# Questions at an Antibody Interface: 8-oxo-dGTP Diphosphatase

The target is 8-oxo-dGTP diphosphatase from Planctomycetaceae, and its sequence, which may be one domain of the protein, is: MQIIGISLVEHENCYVVGIRPEGAVLAGFAEFPGGKQLLPESTSETAVRECREETGLQVEALRLLHQEQFTYEHGEVLLDFWQCKLVDGQSPDSLQAPWKWIPRNELDSYSFPPANAVVLEQIRISTPVD

The binder is an antibody Fv, heavy chain H: and light chain L:, each numbered sequentially from its first residue, and it starts as: VH: QVQLVQSGAEVKKPGSSVKVSCKASGGTLNIPGLSWVRQAPGQGLEWMGGIEHIYGLINYAQKFQGRVTITADESTSTAYMELSSLRSEDTAVYYCARPAYGTPHTPGKAIWGQGTMVTVSS VL: DIQMTQSPSTLSASVGDRVTITCRASQSVIREVAWYQQKPGKAPKLLIYKASRLASGVPSRFSGSGSGTEFTLTISSLQPDDFATYYCQQLLREPFTFGGGTKVEIK

Computed backbone of the complex, before any changes:
């Protein structure tokens, strides 16, 4: 089983989102930071580590929002979606290109994989963090 | 400008296999999101399998599990669907499709191949 | 599997009519629904994605609405080019099932 930790990094009603660049196989496809779990870490630790490696941001995982599981020809994949916030003292301006802060109410205008649909709906209907 | 061009019609015997190709021209085959859909004569559309998201997963409808294999060759911008153990009920037009979702600045556009008729008869 | 029940199966209408086609999912598909138009001998053409987003190059007389389990495709004023078969598809969970289709015929 392959296990993926994904960070839903929220700050001031915006989320960290990457848009795959022109020339890539997945050009224009939106994504959240994340990647493969490296044991013995937990999936929350995976989400935090991948976020730092990919975006430069230090974040804290707050809660598991959603879990997706898929079966494919060579095994199973588990996706854990973690709500995250910036750690105290982390500047949101440290976000590295090509990652962007996208307003919550604009997420619905981007093409994400179907696996993200449930978590995107949860974000859409949720109350913004005070 | 991206077009999906499929291989030609085929006539097959029960118990054999068919392999249909789907070649992107005028751009890159965007393998995630590529689906295979079939339509029997006079019937509706039926999803067979595809690559659904950025983690490279290939999945199949349960009805076809064990009989269908989806592959791709990025160097030639070509995807393949192979259906084995053919039955007369597998007579259909087979489509490859790349559903494209839009961005705030670019409305979505889906791209479908022209279809490949596969006839299974003894 | 999520079943998509499309109604009506056949619809007779005149040019200028408002046409409404309904698709019902057996469980919530959120807003992950696409609508397609298909003419005989042709591949399906995307009209609407994500329940309500108009696809590139599609006339504004086409619109989609709904969320959860009930979805509607509307043609505000039917044109001669709109006589075709229409399909909904859910895109939340594999298998990404289609509705049974609605054939829109000239009255």
């Amino acid at each position: 089983m392959q296990i993926i930790g994904i960070s839903l990094v929220e700050h001031e009603n915006c989320y960290v989102v990457g848009i795959r660049p022109e020339g890539a196989v997945l050009a224009g496809f939106a994504e959240f930071p994340g990647g493969k779990q490296l044991l013995p870490e937990s999936t929350s630790e995976t989400a935090v580590r991948e976020c730092r490696e990919e975006t430069g941001l230090q974040v804290e995982a707050l809660r598991l929002l959603h879990q997706e599981q898929f079966t494919y020809e060579h095994g199973e994949v588990l996706l854990d979606f973690w709500q995250c916030k910036l750690v105290d003292g982390q500047s949101p301006d440290s976000l590295q290109a090509p990652w962007k802060w996208i307003p919550r109410n604009e997420l619905d205008s981007y093409s994400f994989p179907p696996a993200n649909a449930v978590v995107l709906e949860q974000i859409r209907i949720s109350t913004p963090v005070d | 400008q991206v077009q999906l061009v499929q291989s030609g019609a085929e006539v097959k015997k029960p118990g054999s296999s068919v392999k249909v190709s789907c070649k992107a021209s005028g751009g890159t085959l965007n393998i995630p999101g590529l689906s295979w859909v079939r339509q029997a004569p006079g019937q509706g559309l039926e999803w067979m399998g595809g690559i659904e998201h950025i983690y490279g997963l290939i999945n199949y409808a349960q009805k076809f599990q064990g009989r269908v294999t989806i592959t791709a060759d990025e160097s030639t911008s070509t995807a393949y669907m192979e259906l084995s153990s053919l039955r007369s009920e597998d007579t259909a037009v087979y489509y490859c499709a790349r559903p494209a979702y839009g961005t705030p600045h670019t409305p979505g556009k889906a791209i479908w191949g022209q279809g490949t008729m596969v006839t299974v008869s003894s | 599997d999520i079943q998509m029940t499309q109604s009506p199966s056949t619809l007779s209408a005149s040019v200028g009519d408002r046409v409404t086609i309904t698709c019902r999912a057996s469980q919530s598909v959120i807003r992950e629904v696409a609508w397609y138009q298909q003419k005989p001998g042709k591949a399906p053409k995307l009209l609407i994605y994500k329940a309500s987003r108009l696809a590139s190059g599609v006339p504004s007389r086409f619109s989609g609405s709904g969320s959860g389990t009930e979805f509607t495709l509307t043609i505000s004023s039917l044109q001669p080019d709109d006589f075709a078969t229409y399909y909904c598809q859910q895109l939340l969970r594999e298998p990404f099932t289609f509705g049974g289709g609605t054939k829109v015929e000239i009255k």

Every structure and every binding outcome below is computed, not measured.

## H:CDR3 and L:CDR2

What is the net effect on predicted binding when the parent, here the starting design, takes the change H:Thr103→Asn in CDR-H3?

Result: a predicted net gain. H:Thr103 only grazes target Gly28 and Ser109, whereas H:Asn103 packs against target Tyr110. Nearby, H:Tyr101 gives up target Ser111 and picks up target Gly28. The likely reason is that the slightly larger amide side chain finds a surface the threonine misses. H:Asn103 joins the parent.

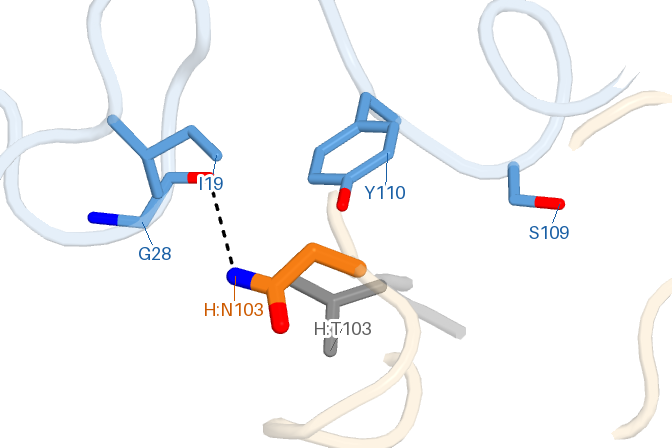
Close-up of H:Thr103→Asn near target Ile19, Gly28, Ser109 and Tyr110, with the old side chain gray, the new one orange and the target's residues blue. Dashes in these pictures mark polar contacts in a single prediction; a bond that most other predictions lack is treated as absent in the text.

Could you advise whether L:Arg53→Tyr, in CDR-L2, weakens or strengthens the predicted grip on the target?

Result: neither; the predicted grip is about the same, and the parent stays as it was. L:Arg53 forms a salt bridge with target Asp108, hydrogen-bonds to that residue's backbone and to target Ser109, and packs on Ser109. L:Tyr53 has no charge to offer, but it hydrogen-bonds to Asp108 and packs on both residues. That probably makes up for the lost charge pair, even though L:Arg31 also loses its salt bridge with target Glu121.

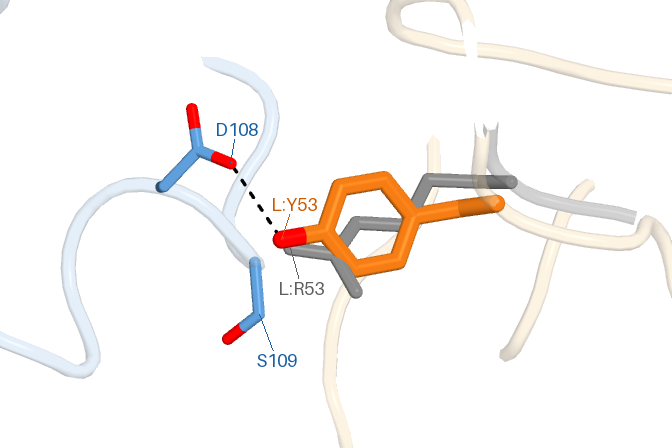
Close-up of L:Arg53→Tyr beside target Asp108 and Ser109.

## L:CDR3, then both chains together

How would you label L:Leu92→Ala, in CDR-L3, with respect to predicted binding: gain, loss or neutral?

Result: a predicted loss, so the parent is kept. L:Leu92 lightly touches target Pro114 and Ala117, while L:Ala92 reaches only Pro114, and lightly. L:Glu32 also stops packing on Ala117, and L:Arg31 loses its salt bridge with target Glu121. A plausible reading is that alanine is too short to fill this apolar spot.

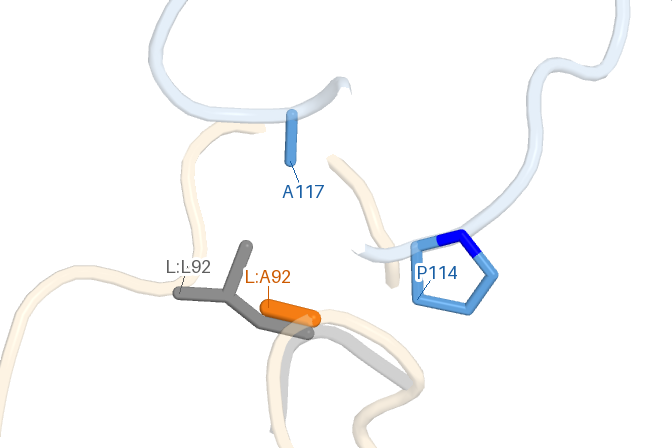
Close-up of L:Leu92→Ala beside target Pro114 and Ala117.

Now four changes at once: H:Pro32→Leu + H:Glu52→Ile + H:Thr106→Gly + L:Phe96→His. How should this candidate rank against the parent in predicted binding?

Result: far below it, by prediction, and none of the four is carried forward. Some contacts improve: H:Leu32 packs on target Val25 and Leu26, where the proline only brushes Leu26, and the backbone of H:Gly106 hydrogen-bonds to target Ser111. H:Glu52 sits loosely by target Tyr72, and H:Ile52 sits just as loosely by Pro114. On the light chain, L:Phe96 packs on target Pro114, and L:His96 holds nothing steadily. H:Tyr55, H:Asn59 and H:Pro104 each lose a packing contact too. The missing aromatic contact at Pro114 may contribute, but the four changes cannot be separated.

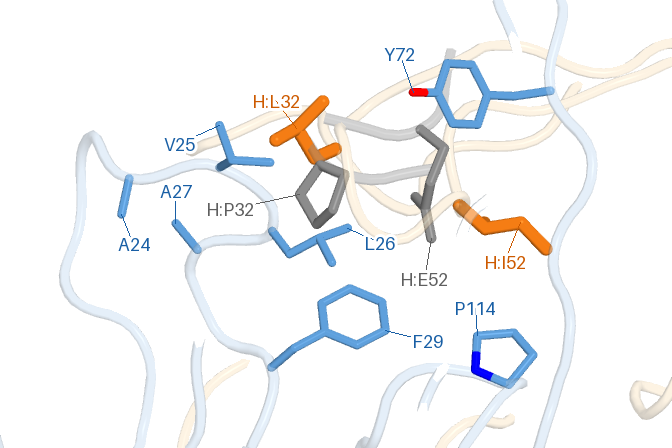
Close-up of H:Pro32→Leu and H:Glu52→Ile, with target Val25, Leu26, Tyr72 and Pro114 among the residues drawn.

## H:CDR2 and L:CDR3

In the computational model, does H:His53→Asn, in CDR-H2, tighten or loosen the complex?

Result: it tightens the modelled complex. H:His53 has no lasting contact with the target, while H:Asn53 packs on target Tyr72. The gain probably reflects that new contact, made by a compact polar side chain in place of an idle ring. H:Asn53 enters the parent.

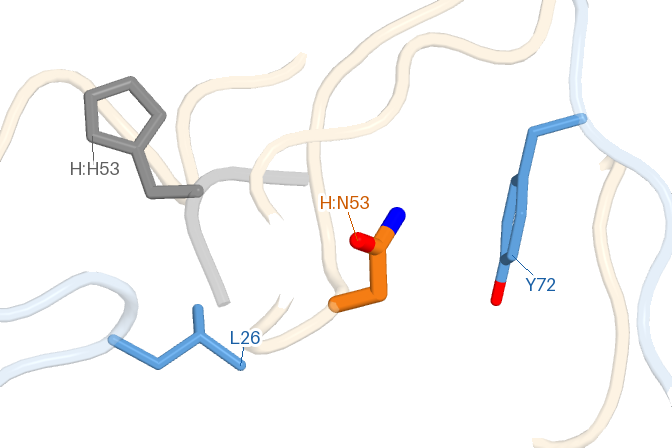
Close-up of H:His53→Asn near target Leu26 and Tyr72, with the old binder laid onto the new pose.

I hope you don't mind my asking, but does L:Arg93→Phe, in CDR-L3, reduce how well the binder is predicted to hold the target?

Result: yes, the predicted hold is greatly reduced, and the parent keeps its arginine. L:Arg93 forms a salt bridge with target Glu68 and packs on target Phe70. L:Phe93 settles against nothing. The simplest inference is that an uncharged ring cannot answer the negative charge of Glu68.

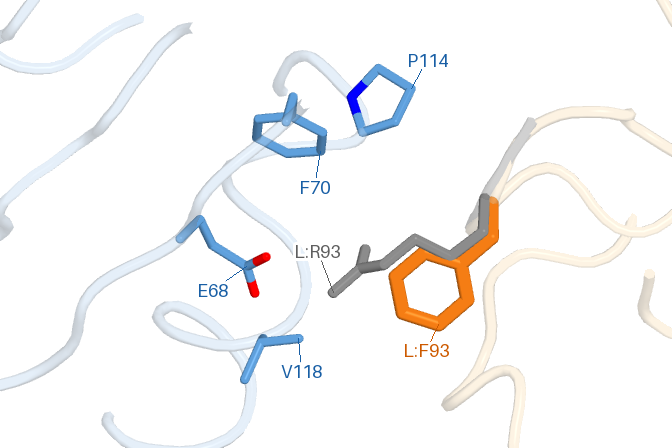
Close-up of L:Arg93→Phe, with target Glu68, Phe70, Pro114 and Val118 drawn.

## The heavy-chain loops with L:CDR3

What is the net effect on predicted binding of H:Ile54→Trp + H:Asn103→Tyr + H:Pro104→Tyr + L:Leu91→Val?

Result: a large predicted net loss, and the parent is unchanged. In the parent, H:Ile54 packs on target Arg20, Leu26 and Pro113, H:Asn103 on Tyr110, and H:Pro104 on Ser109 and Tyr110, while L:Leu91 just touches Pro114. For the candidate, the model does not settle on a trustworthy arrangement, so its new contacts cannot be read. Three much bulkier side chains may simply be hard to fit, but that is a guess from size, and no single change can be blamed.

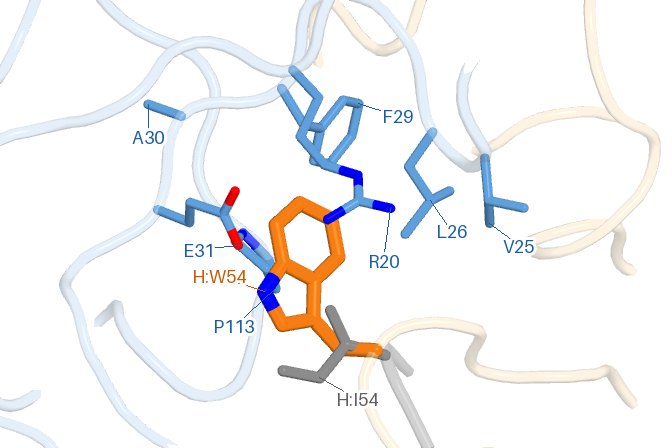
Close-up of H:Ile54→Trp, with target Arg20, Leu26, Phe29 and Pro113 among the residues drawn.

Could you tell me whether H:Pro32→Leu + H:Gly33→Ala + H:Thr106→Gln + L:Leu91→Arg weakens or strengthens the predicted grip?

Result: it strengthens it, by prediction, and all four changes go into the parent. H:Leu32 packs on target Val25, just as the proline does. H:Ala33 packs on target Leu26, which H:Gly33 only grazes. Position H:106 has no steady contact before or after, and L:Arg91 touches Pro114 as lightly as the leucine does. The small apolar addition at H:33 is the clearest difference in contacts, though nothing here isolates its effect.

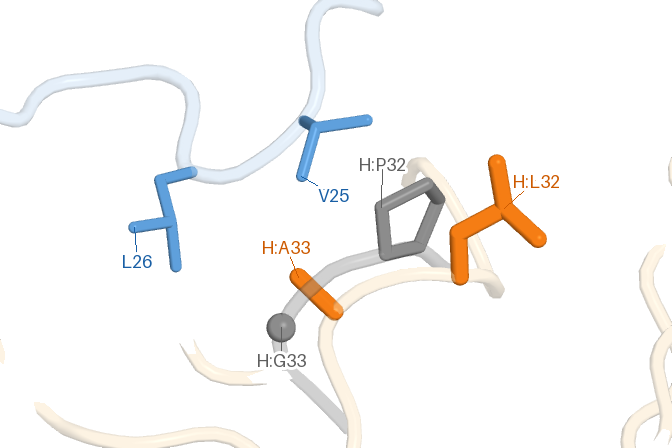
Close-up of H:Pro32→Leu and H:Gly33→Ala beside target Val25 and Leu26.

## L:CDR1, L:CDR3 and the heavy-chain loops

Gain, loss or neutral: which label fits L:Glu32→Tyr, in CDR-L1, for predicted binding?

Result: neutral, by prediction, so the parent stands. Glutamate and tyrosine both pack on target Ala117. Around them, L:Ile30 loses its own packing on Ala117, and L:Arg31 loses its salt bridge with target Glu121. The shared contact at Ala117 probably explains why so little changes.

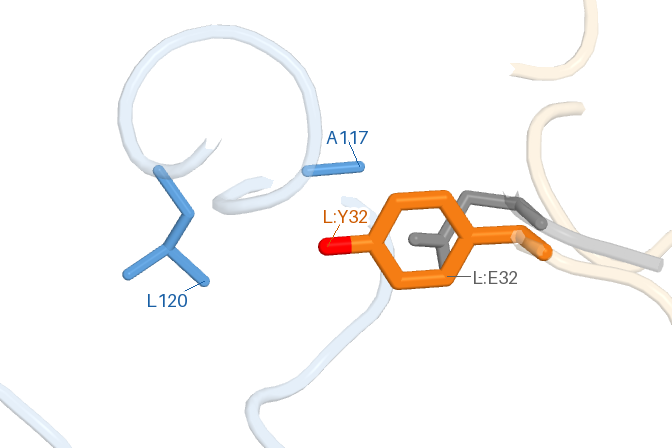
Close-up of L:Glu32→Tyr near target Ala117 and Leu120.

How should H:Ala33→Gly + H:Ile58→Thr + H:Ala100→Pro + H:Asn103→Thr rank against the parent in predicted binding?

Result: about level with it, so none of these changes is adopted. H:Gly33 slips back to grazing target Leu26. H:Thr58 keeps the backbone-to-backbone hydrogen bond with target Glu73 but loses the packing there. H:Pro100 and H:Thr103 make only light contacts, as the residues they replace do. Elsewhere, H:Thr28 gains a hydrogen bond to target Glu22, and H:Tyr60 gains one to Glu73 as H:Gln65 loses its own. Small gains and losses may be cancelling out, which would hide what each change does alone.

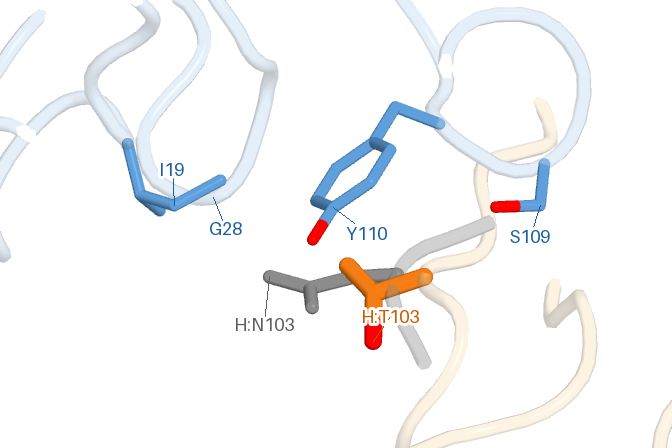
Close-up of H:Asn103→Thr near target Ile19, Gly28, Ser109 and Tyr110.

Back to CDR-L3: in the computational model, does L:Leu92→Val tighten or loosen the complex?

Result: neither; the modelled complex holds about as well as before, and the parent keeps leucine. L:Val92 still lightly touches both target Pro114 and Ala117. L:Lys50 gains packing on target Asp108, while L:Arg31 loses its salt bridge with Glu121 and L:Arg93 its packing on Phe70. Set beside the alanine candidate, this suggests that valine is still large enough for the spot.

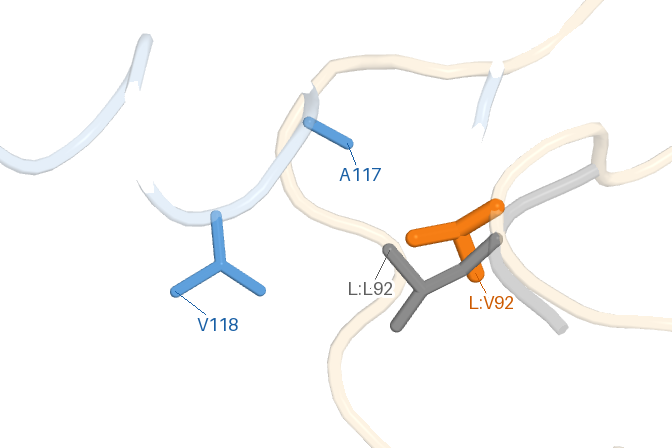
Close-up of L:Leu92→Val near target Ala117 and Val118.

Does H:Ala33→Gly + H:Asn53→Asp + H:Ile58→Pro + L:Phe96→Tyr reduce how well the binder is predicted to hold on?

Result: yes, the predicted hold is reduced, and the parent is kept. H:Asp53 leaves target Tyr72, packs on Pro114 and hydrogen-bonds to the backbone of Ala115. H:Gly33 only grazes Val25 and Leu26, while L:Tyr96 still packs on Pro114. H:Pro58 loses both the backbone pairing and the packing with target Glu73. Proline's backbone is poorly suited to such pairing, which may be part of the cost, but the changes come as a set.

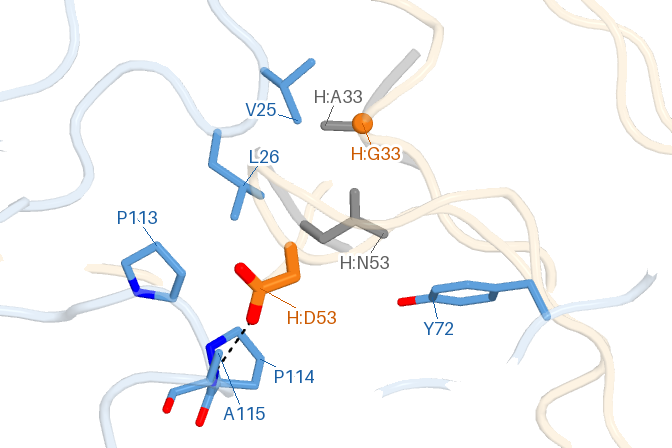
Close-up of H:Asn53→Asp and H:Ala33→Gly, with target Leu26, Tyr72, Pro114 and Ala115 among the residues drawn.

## H:CDR3 and L:CDR1

What is the net effect on predicted binding of H:Pro104→Lys?

Result: no clear net effect is predicted, and the parent keeps proline. H:Pro104 packs on target Ser109 and Tyr110. H:Lys104 gives that up for a salt bridge with target Glu106. A charge pair seems to be worth about as much here as the packing it replaces.

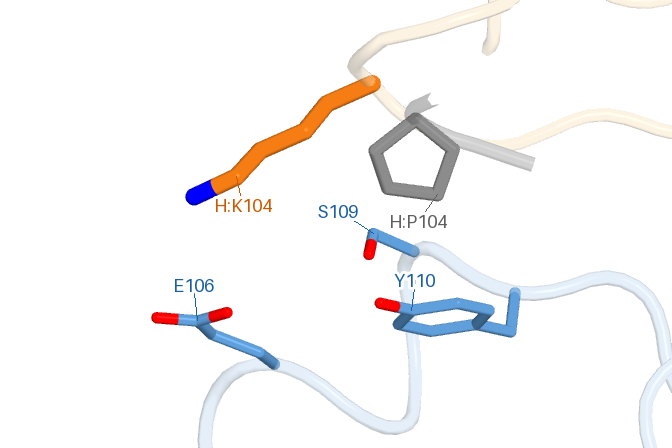
Close-up of H:Pro104→Lys near target Glu106, Ser109 and Tyr110.

H:Ala100→Pro has already appeared within a group. Taken alone, does it weaken or strengthen the predicted grip?

Result: it strengthens it, by prediction, and H:Pro100 joins the parent. The contacts do not explain why: alanine and proline both barely reach target Phe29. Proline is a stiff residue, so it may help hold the loop in shape, but that is only an inference.

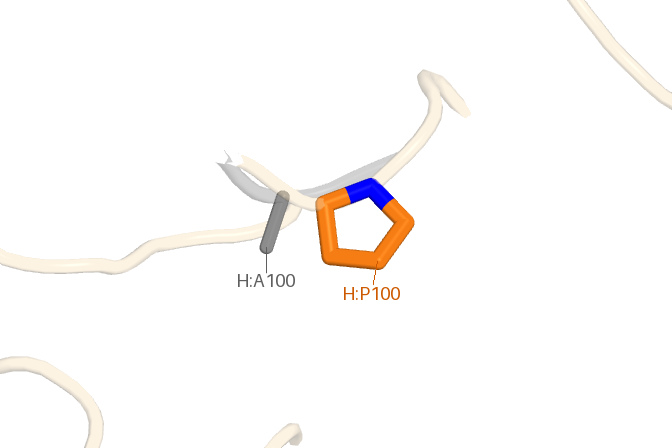
Close-up of H:Ala100→Pro, with no target residue close enough to be drawn.

How would you label L:Arg31→Ile, in CDR-L1: gain, loss or neutral for predicted binding?

Result: neutral, by prediction, and the parent keeps arginine. L:Arg31 forms salt bridges with target Asp108 and Glu121, but it also lies close to target Arg124, which carries the same charge. L:Ile31 merely packs on Asp108, and L:Arg53 loses its hydrogen bond to the Asp108 backbone. Losing the attraction may be offset by losing the repulsion.

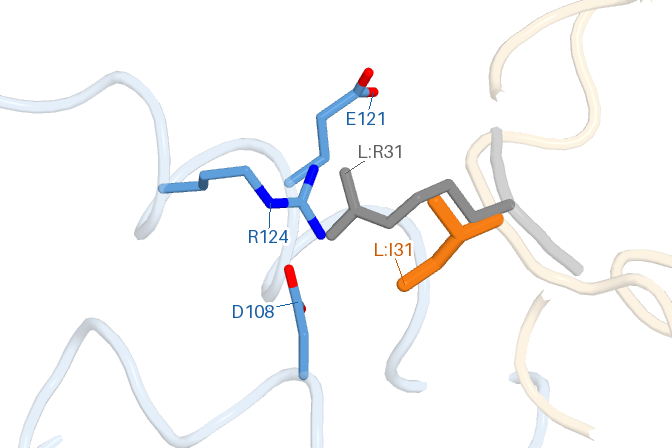
Close-up of L:Arg31→Ile near target Asp108, Glu121 and Arg124.

## H:CDR2 and H:CDR3 with L:CDR1 and L:CDR2

How should H:Leu57→Tyr + H:Tyr101→Leu + H:Pro104→Arg + L:Ile30→Arg rank against the parent in predicted binding?

Result: far below it, by prediction, so the parent is unchanged. H:Tyr57 adds target Val77 to its packing on Tyr72, and H:Leu101 keeps target Gly28 and Phe29. H:Arg104 gains a salt bridge with Glu106 and hydrogen bonds with Ser109 and Tyr110. L:Arg30, however, keeps only Glu121, where L:Ile30 also packs on Ala117 and Val118. The salt bridge between L:Arg93 and target Glu68 disappears as well. A charged side chain probably suits the apolar Ala117 and Val118 poorly, though the group hides each change's share.

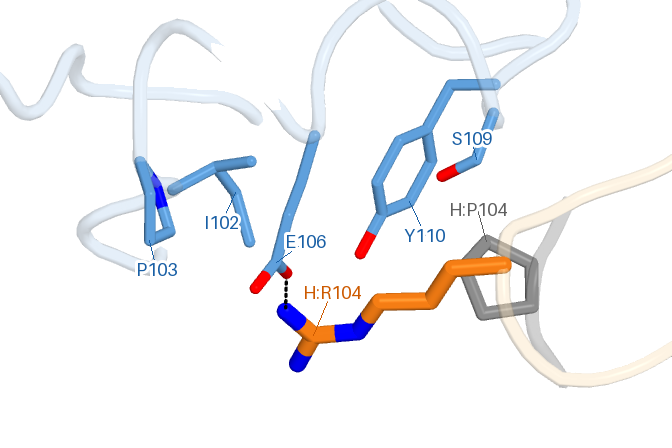
Close-up of H:Pro104→Arg, with target Glu106, Ser109 and Tyr110 among the residues drawn.

In the computational model, does H:Leu57→Phe + H:Asn59→Met + L:Ile30→Asn + L:Arg53→Lys tighten or loosen the complex?

Result: it loosens the modelled complex, and the parent stays. H:Phe57 packs on target Tyr72 and Val77. H:Met59 packs on Tyr72 but cannot replace the hydrogen bond from H:Asn59 to the backbone of target Thr71. L:Asn30 and L:Lys53 barely touch what L:Ile30 and L:Arg53 hold firmly. H:Asn53, H:Ile58 and H:Tyr60 lose contacts too. The lost polar contacts may outweigh the added packing, but no one change can be singled out.

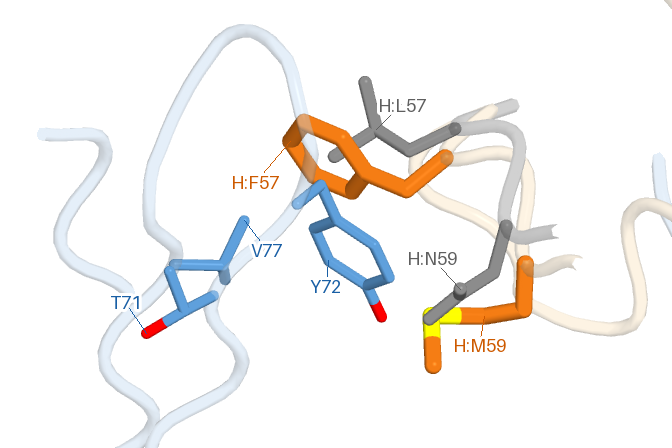
Close-up of H:Leu57→Phe and H:Asn59→Met near target Thr71, Tyr72 and Val77.

## The best design as a whole

The overall best is the parent as it now stands, with H:Pro32→Leu, H:Gly33→Ala, H:His53→Asn, H:Ala100→Pro, H:Thr103→Asn, H:Thr106→Gln and L:Leu91→Arg. It is predicted to bind far better than the starting design, and its sequence is: VH: QVQLVQSGAEVKKPGSSVKVSCKASGGTLNILALSWVRQAPGQGLEWMGGIENIYGLINYAQKFQGRVTITADESTSTAYMELSSLRSEDTAVYYCARPPYGNPHQPGKAIWGQGTMVTVSS VL: DIQMTQSPSTLSASVGDRVTITCRASQSVIREVAWYQQKPGKAPKLLIYKASRLASGVPSRFSGSGSGTEFTLTISSLQPDDFATYYCQQRLREPFTFGGGTKVEIK

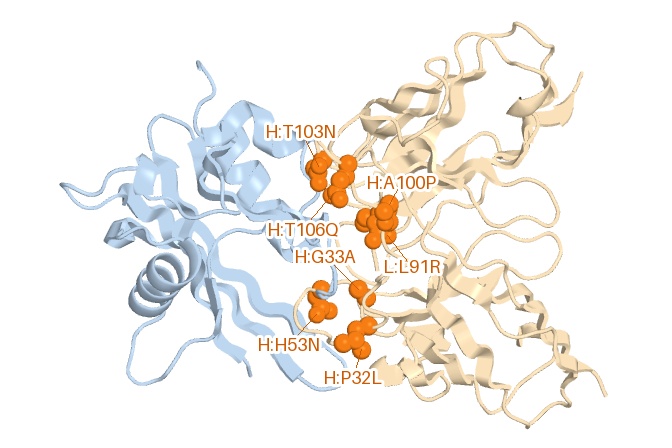
The whole final complex, target pale blue and binder pale orange, with the side chains that differ from the start shown as orange spheres.

## What this target wants from a binder

Which positions carry the interface? The clearest single case is L:93, where the predictions favor arginine facing target Glu68; phenylalanine there is costly. At L:92 they favor an apolar side chain of at least valine's size, since alanine falls short.

On the heavy chain, asparagine is favored at H:53, beside target Tyr72, and at H:103, beside Tyr110. Proline is favored at H:100, for reasons the contacts leave open. The last two keep some doubt, because the group that restores H:Thr103 and adds H:Pro100 comes out level. Leucine at H:32 and alanine at H:33 offer apolar surface to target Val25 and Leu26, but their gain is shared with two other changes, and H:Leu32 also appears in a group that fares far worse.

Where is there room to move? L:Arg31→Ile, L:Glu32→Tyr, L:Arg53→Tyr and H:Pro104→Lys are each predicted to be about neutral, so those positions look tolerant of these particular swaps.

What is best avoided? The predictions warn against removing the positive charge at L:93 and shrinking L:92. More tentatively, because the evidence comes from groups, they favor keeping L:Ile30 against target Ala117 and Val118, L:Phe96 against Pro114, H:Asn59 bonded to the Thr71 backbone, and a residue other than proline at H:58. They also give no support to placing several bulky aromatics at H:54, H:103 and H:104 together.